# Mutating a minibinder against a 2-hydroxyacid dehydrogenase domain

The binder covered a largely hydrophobic surface, formed by a helix and neighbouring strands and rimmed by loops bearing polar and charged residues. This surface belonged to the target, a D-isomer specific 2-hydroxyacid dehydrogenase catalytic domain-containing protein. Every structure and binding effect described here was computed, not measured.

Target sequence: MTVSTELKDYVLDLYHPDALDLIQNIPGIQAILPGDPRMGTWHSDADGLMVRSDSRLTERDFAKAQRLRVVVKQDVGVDNIDLNAAKKRSITVHNTPLSTGH

Starting 76-residue minibinder: QNRDLKEIKIILLSIIQFLAELLKPEFGFSEKQKKRIEKKAEEAKEKVKKDGASKEEAIKILQEFVNFLMELIASQ

Predicted complex (target, then binder):
């Protein structure tokens, strides 16, 4: 019995090209990358988001999200993410700083 | 070159954490299994962080972690 449903990961900010290649080759994950025409539909079907500092995630974003369960942020701080709104909706936010020892 | 490796390692850490958090609640895993997923994720991240790990070694670490997750899911 195979798992037929892919989990969708939207990458909202630009990452290193080799990292994008890795994300795209994970079994069971469909990665939607910057520049993809589907980028505007992430509220409908994203299971996860990968963000850096250029994107903002507001209470309205979390309220509109239909399937979102995890956000991973690659940068210092989480000021661009409404953590209370995520928590209210059982959405996990995890911070992975890029180059500093936070 | 060295900067590229550092960036690739950091995104691999993000992917490992992303997969662990996304999959932990999904398949009826017991608390013991969830803790095992967390432990395996931390071990993989530490291996990726090690000085001297090449890009190819870091990718293999990710693949092994993904394989662990897929086997655990299949055992449900």
């Amino acid at each position: 019995m195979t798992v037929s449903t892919e989990l969708k990961d939207y990458v909202l900010d630009l990452y290193h090209p080799d990292a994008l290649d890795l994300i795209q080759n994970i079994p069971g994950i469909q990665a939607i990358l910057p520049g993809d025409p589907r980028m505007g539909t992430w509220h409908s079907d994203a299971d996860g988001l990968m963000v850096r500092s250029d994107s903002r995630l507001t209470e309205r974003d979390f309220a509109k999200a239909q399937r979102l369960r995890v956000v991973v942020k690659q940068d210092v701080g989480v000021d661009n993410i409404d953590l209370n709104a995520a928590k209210k909706r059982s959405i996990t936010v995890h911070n992975t700083p890029l180059s500093t020892g936070h | 070159q060295n900067r590229d490796l550092k960036e690739i390692k950091i995104i691999l850490l993000s992917i490992i954490q992303f997969l662990a958090e996304l999959l932990k609640p999904e398949f009826g895993f017991s608390e013991k299994q969830k803790k095992r997923i967390e432990k395996k994720a931390e071990e993989a991240k530490e291996k990726v962080k090690k000085d001297g790990a090449s890009k190819e070694e870091a990718i293999k670490i990710l693949q092994e972690f993904v394989n662990f997750l897929m086997e655990l899911i299949a055992s449900q």

The binder's first helix made most of the contacts, while its third helix reached target D18 and L22. Each trial was compared with the baseline, the best design up to that point.

## Trial 1

The mutations were S to F at position 14, Q to R at position 17 and I to L at position 59. Binder S14 had grazed the target around M50 and V72, Q17 had rested on target H94, and I59 on target L22.

The predicted change in binding was a decrease. The variant could not be placed reliably, so no contacts explained the loss.

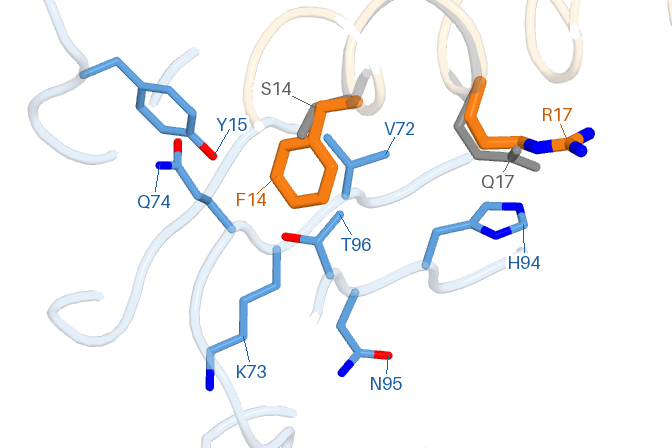
S to F at position 14 and Q to R at position 17, with old side chains gray, new ones orange, and target residues including V72, Q74 and H94 blue. Here and below, any dashes link polar atoms that lie close in one sampled model; a bond that most other predictions lack is treated as absent in the text.

## Trial 2

I to V at position 8 shortened a first-helix side chain that lay against target H16.

The mutation left predicted binding about as it was. Valine still reached H16, suggesting that the extra methyl group was dispensable. The baseline kept isoleucine.

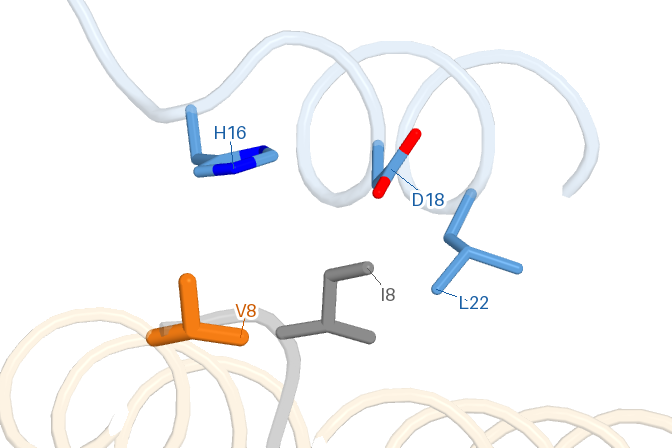
I to V at position 8, with target H16, D18 and L22.

## Trial 3

D to E at position 4 came with I to K at position 10. Binder D4 had lacked a steady partner, and I10 had touched target Q74 and L98.

Applied to this binder, the pair was predicted to be neutral, and it was not kept. Lysine preserved both contacts. Glutamate hydrogen-bonded to target H16 but approached the like-charged target D18, effects that may have cancelled.

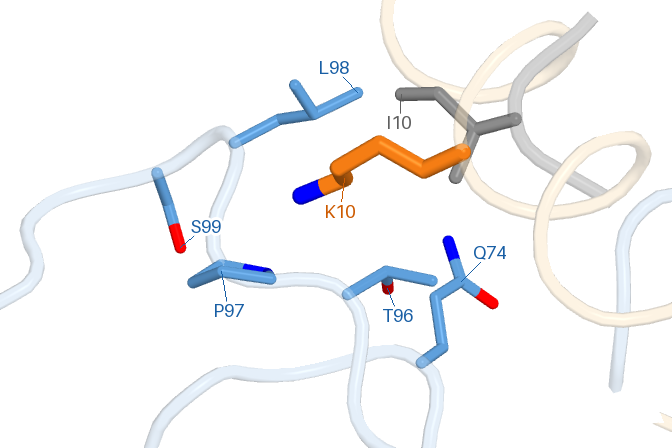
I to K at position 10, with target Q74, T96 and L98.

## Trial 4

Q to L at position 17 replaced the amide side chain resting on target H94 with a branched hydrocarbon.

The variant was predicted to bind worse and had no dependable placement. Leucine's shape may have fitted this strand site poorly.

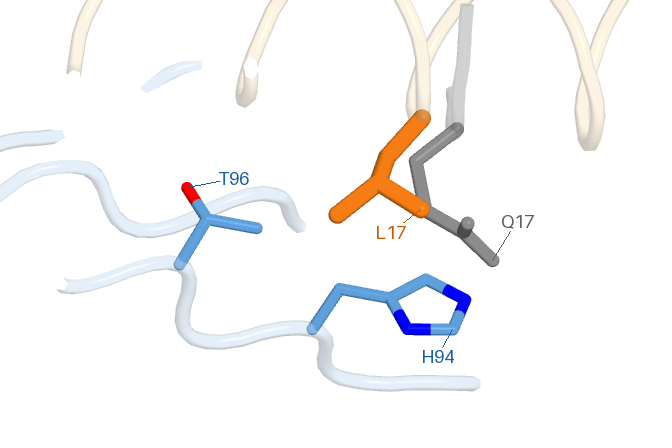
Q to L at position 17, with target H94 and T96.

## Trial 5

F to I at position 18 was paired with K to E at position 49. Binder F18 had covered target strand residues D9, G48, V70 and V72, while K49, in the second helix, had made no lasting contact.

With these mutations, the complex was expected to form more readily, and the variant became the baseline. Isoleucine kept those contacts and added target M50, while glutamate brushed target P97 and L98. Binder S14 gained a hydrogen bond to target Q74. The smaller hydrophobe may have let the helix settle closer, though neither mutation was tested alone.

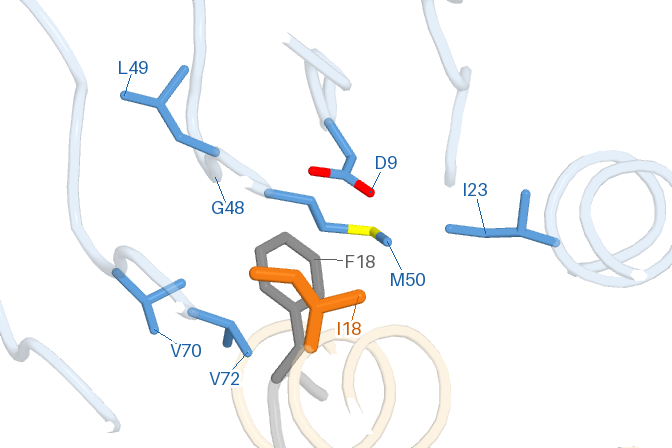
F to I at position 18, with target D9, G48, M50, V70 and V72.

## Trial 6

This trial combined E to Y at position 7, I to R at position 15 and E to Y at position 21. Binder E7 had formed a salt bridge with target R52, and I15 had touched target I23 and M50. Binder E21 had lain on target V70 and hydrogen-bonded to target H94.

The result was a large loss of predicted affinity. The tyrosines gave up both polar interactions. Arginine paired with target D9 but brought charge among hydrophobic residues. Any of these changes could have been costly.

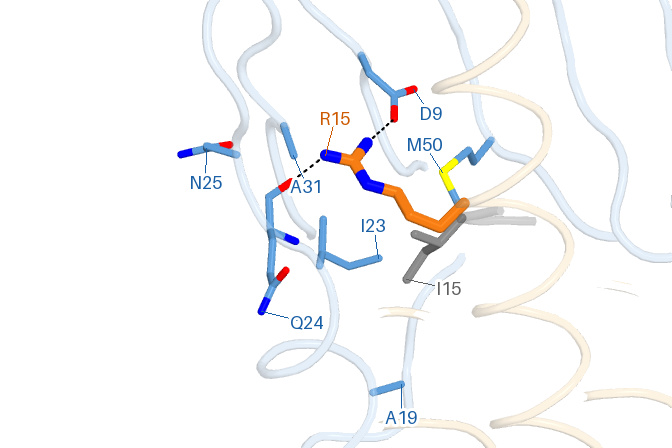
I to R at position 15, with target D9, I23 and M50.

## Trial 7

The mutations were L to F at position 19 and L to K at position 23. Both leucines had touched target I29, and binder L19 had also met target I26.

Computed binding showed a large decrease, and no reliable arrangement emerged. Added bulk or charge may have suited this hydrophobic loop poorly.

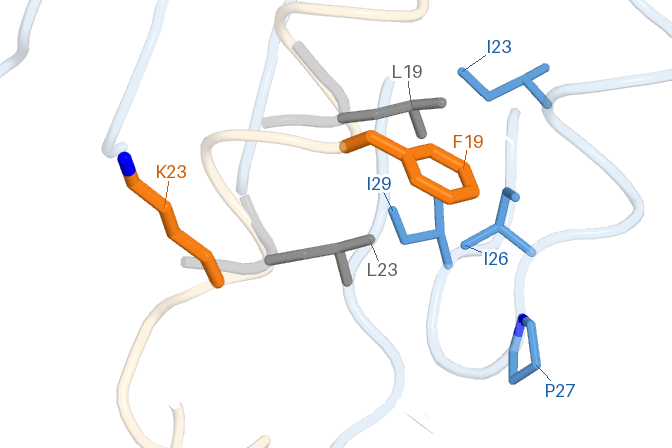
L to F at position 19 and L to K at position 23, laid onto the earlier design's pose, with target I26, P27 and I29.

## Trial 8

E to K at position 21 reversed the charge of the residue that touched target V70 and hydrogen-bonded to target H94.

What this did to predicted binding was weaken it greatly. The binder's placement became uncertain. Loss of the hydrogen-bond acceptor was a plausible cause, perhaps compounded by repulsion from target R69.

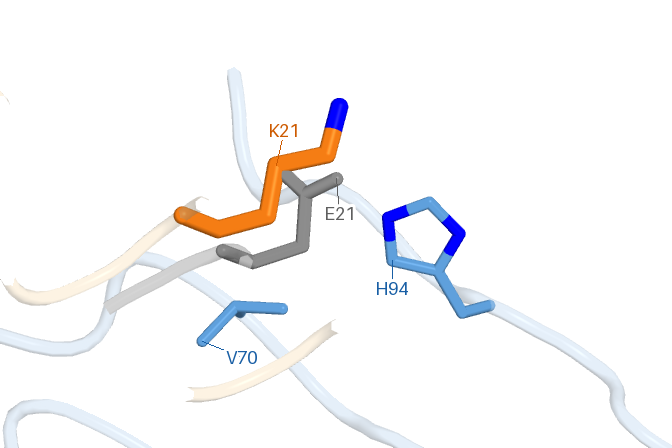
E to K at position 21, with target V70 and H94.

## Trial 9

I to T at position 10 accompanied L to H at position 12. Binder I10 had contacted target Q74 and L98, whereas L12 had had no consistent partner.

Together they were predicted to be neutral for binding, and neither was carried forward. Threonine held both contacts and histidine reached target A19, but binder S14 lost its hydrogen bond to target Q74, possibly offsetting the gain.

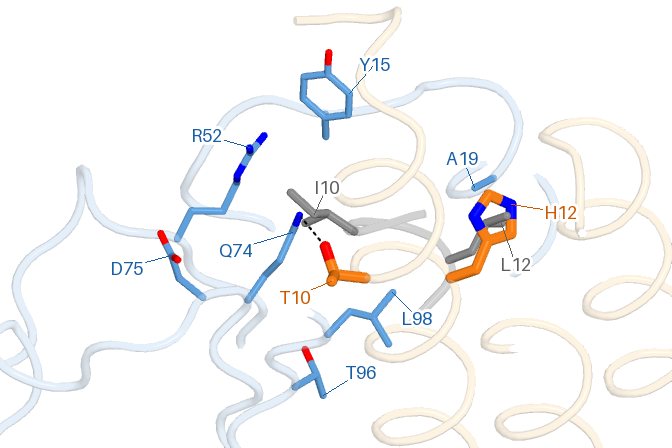
I to T at position 10 and L to H at position 12, with target A19, Q74 and L98.

## Trial 10

I to V at position 15 trimmed the side chain lying against target I23 and M50.

The variant was predicted to bind about equally well, and the baseline stood. Valine kept both partners, so a slightly smaller hydrophobe apparently sufficed.

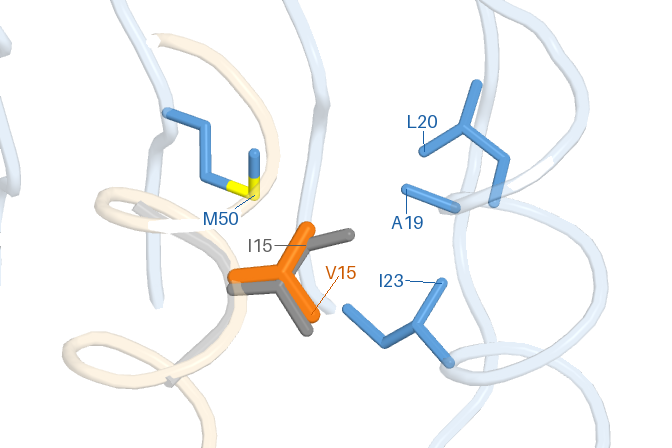
I to V at position 15, with target A19, I23 and M50.

## Trial 11

L to Y at position 23 changed a residue near the end of the first helix that had touched target I29.

The complex was expected to form more readily, and the mutation entered the baseline. Tyrosine kept I29, added target L7 and hydrogen-bonded to the backbone of target P27. Its ring probably preserved the hydrophobic packing while its hydroxyl reached a polar group that leucine could not use.

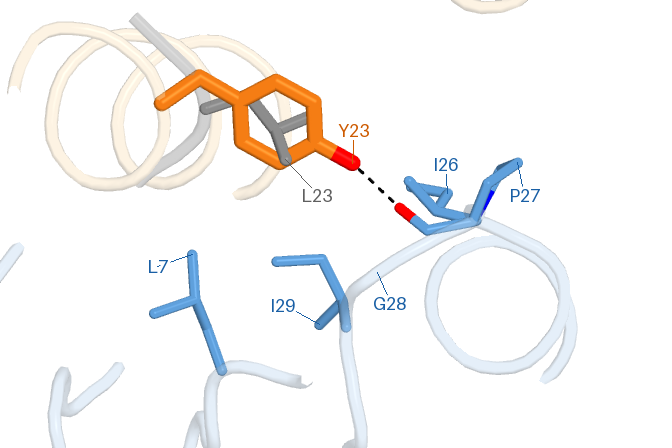
L to Y at position 23, with target L7, P27 and I29.

## Trial 12

L to I at position 13 moved the branch point of a side chain resting on target Q74 and L98.

The variant showed a loss of predicted affinity. Isoleucine kept L98 but exchanged Q74 for target T96, and binder D4 lost a hydrogen bond to target H16. Branching nearer the backbone may have shifted the helix.

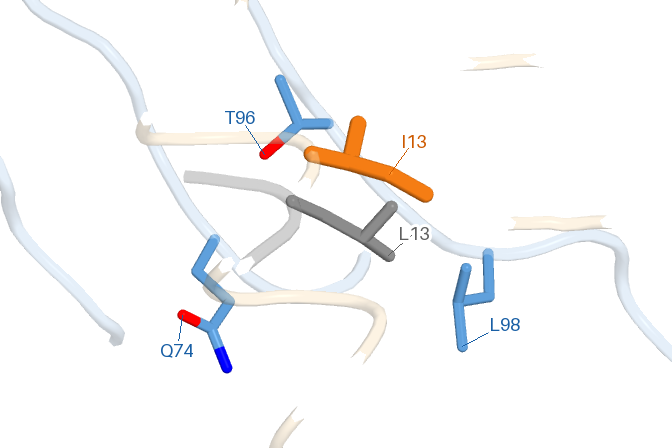
L to I at position 13, with target Q74, T96 and L98.

## Trial 13

The mutations were I to S at position 11, Q to M at position 17 and K to N at position 50. Binder I11 had touched target Y15, A19 and L20, and Q17 had met target V72 and H94. Binder K50, in a loop, had made no steady contact.

The predicted change in binding was an increase, and all three joined the baseline. Serine stayed against Y15 and hydrogen-bonded to the backbone of target H16, while binder L12 and I15 took up A19. Methionine retained V72 and H94, and asparagine remained unengaged. The new hydrogen bond may have helped, as may a flexible, unbranched hydrophobe where leucine had fared badly, but the contributions were not separated.

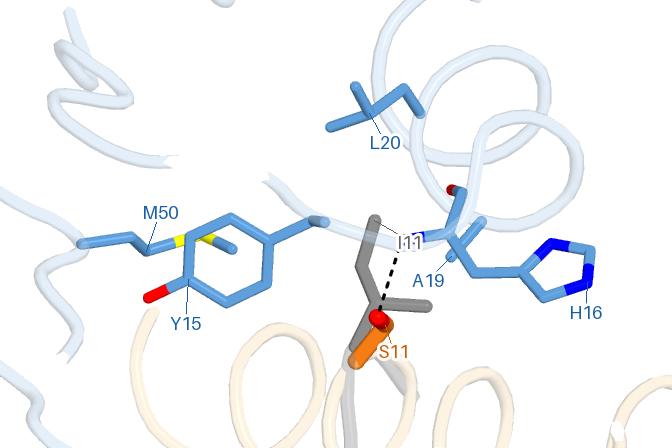
I to S at position 11, with target Y15, H16 and A19.

## Trial 14

E to R at position 21 came with M to R at position 70. Binder E21 had touched target V70 and hydrogen-bonded to target H94, and M70, in the third helix, had leaned on target P27.

Applied to this binder, the pair was predicted to be strongly detrimental. Both arginines kept their packing partners, and binder R70 hydrogen-bonded to the backbone of target N25. The bond to H94 disappeared, however, which probably contributed.

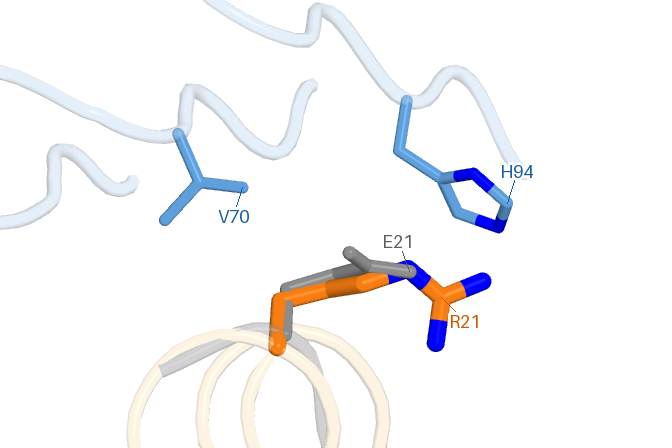
E to R at position 21, with target V70 and H94.

## Trial 15

I to L at position 8 was combined with E to R at position 21. Binder I8 had contacted target H16, and E21 had engaged target V70 and H94.

The variant was predicted to bind worse. Leucine added target D18 and A19, but arginine lost H94 entirely, which seemed to matter more.

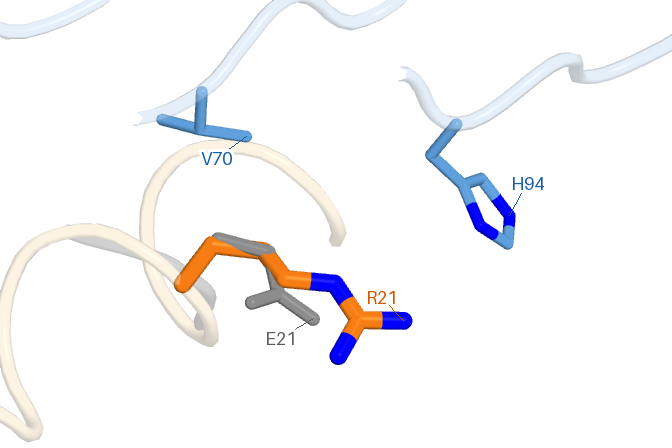
E to R at position 21, beside target V70 and H94.

## Trial 16

This trial made I to V at position 15, E to R at position 21 and V to I at position 66. Binder I15 had touched target A19, I23 and M50, E21 had held target V70 and H94, and V66 had met target I26.

The complex was expected to form much less readily. Although binder I66 added target L22, valine lost M50 and arginine lost H94. The salt bridge from binder E26 to target R69 also vanished. These losses may have compounded one another.

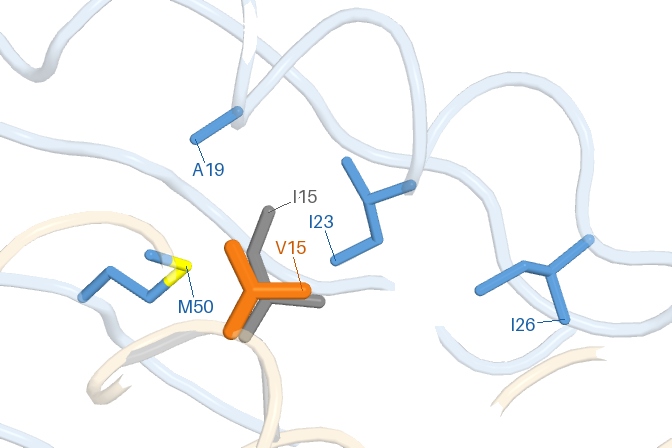
I to V at position 15, with target A19, I23, I26 and M50.

## Trial 17

The mutations were I to V at position 15, P to E at position 25 and V to I at position 66. Binder I15 had contacted target A19, I23 and M50, loop residue P25 had grazed target R69, and V66 had touched target I26.

With these changes, the complex was predicted to form less readily. Glutamate made no salt bridge with R69, isoleucine found no new partner, and valine kept only I23. Valine may have been too small in this baseline, though it was not isolated here.

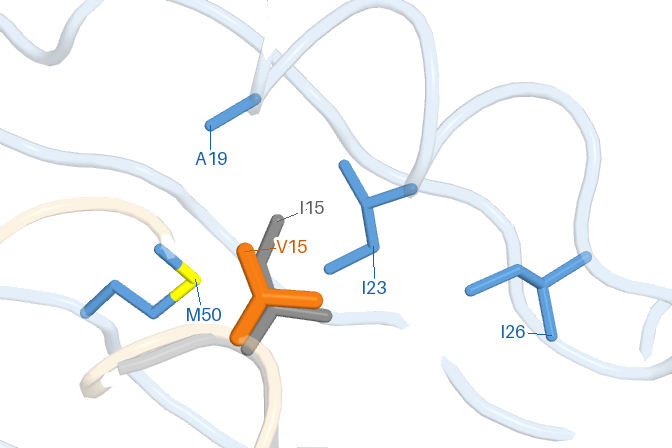
I to V at position 15, beside target A19, I23 and M50.

## Trial 18

I to L at position 8 reshaped the side chain against target H16.

Predicted affinity was about level, and the baseline stood. Leucine simply kept that contact. This pointed to the arginine at position 21 as the source of the loss in trial 15.

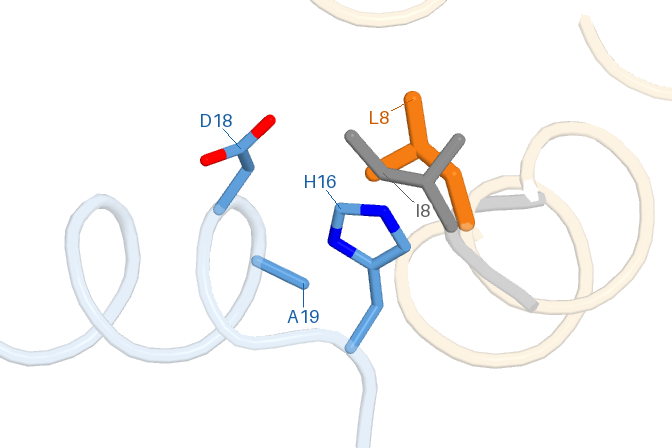
I to L at position 8, with target H16, D18 and A19.

## Trial 19

I to K at position 59 and L to M at position 62 changed third-helix residues that had both pressed against target L22.

Computed binding showed a decrease. Lysine left L22 for a salt bridge with target D18, and methionine only skimmed target L22 and I26. The charge pair apparently did not repay the lost hydrophobic packing.

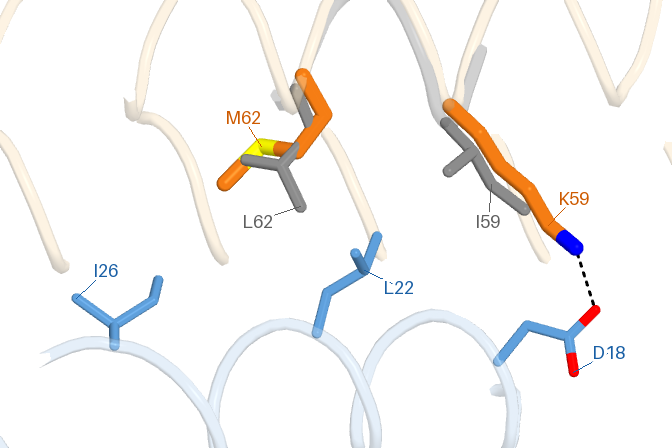
I to K at position 59 and L to M at position 62, with target D18, L22 and I26.

## The resulting design

The best design came from trial 13 and was predicted to bind far better than the start. It carried the new binder residues S11, M17, I18, Y23, E49 and N50.

Final sequence: QNRDLKEIKISLLSIIMILAELYKPEFGFSEKQKKRIEKKAEEAKEKVENDGASKEEAIKILQEFVNFLMELIASQ

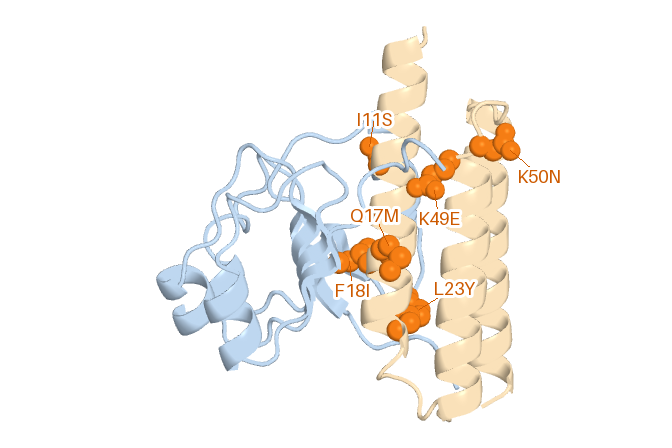
The whole final complex, with the target pale blue, the binder pale orange and side chains that differ from the start as orange spheres.

## What the target wants from a binder

The predictions favored a first helix with medium-sized hydrophobes at positions 15, 18, 19 and 22, covering target I23, I26, I29, M50, V70 and V72. Third-helix hydrophobes at positions 59 and 62 extended that cover to target L22.

At the rim, they favored specific polar partners. The clearest were glutamate at position 21 for target H94 and tyrosine at position 23 for the backbone of target P27. Serine at position 11, methionine at 17 and isoleucine at 18 appeared in improved designs, but only alongside other mutations. Positions 8 and 10 were comparatively tolerant.

The predictions argued against positive charge at position 21, leucine at 17 and isoleucine at 13. Less certainly, because other mutations accompanied them, they also disfavored charged replacements for the hydrophobes at positions 15, 23 and 59, even where a new salt bridge formed.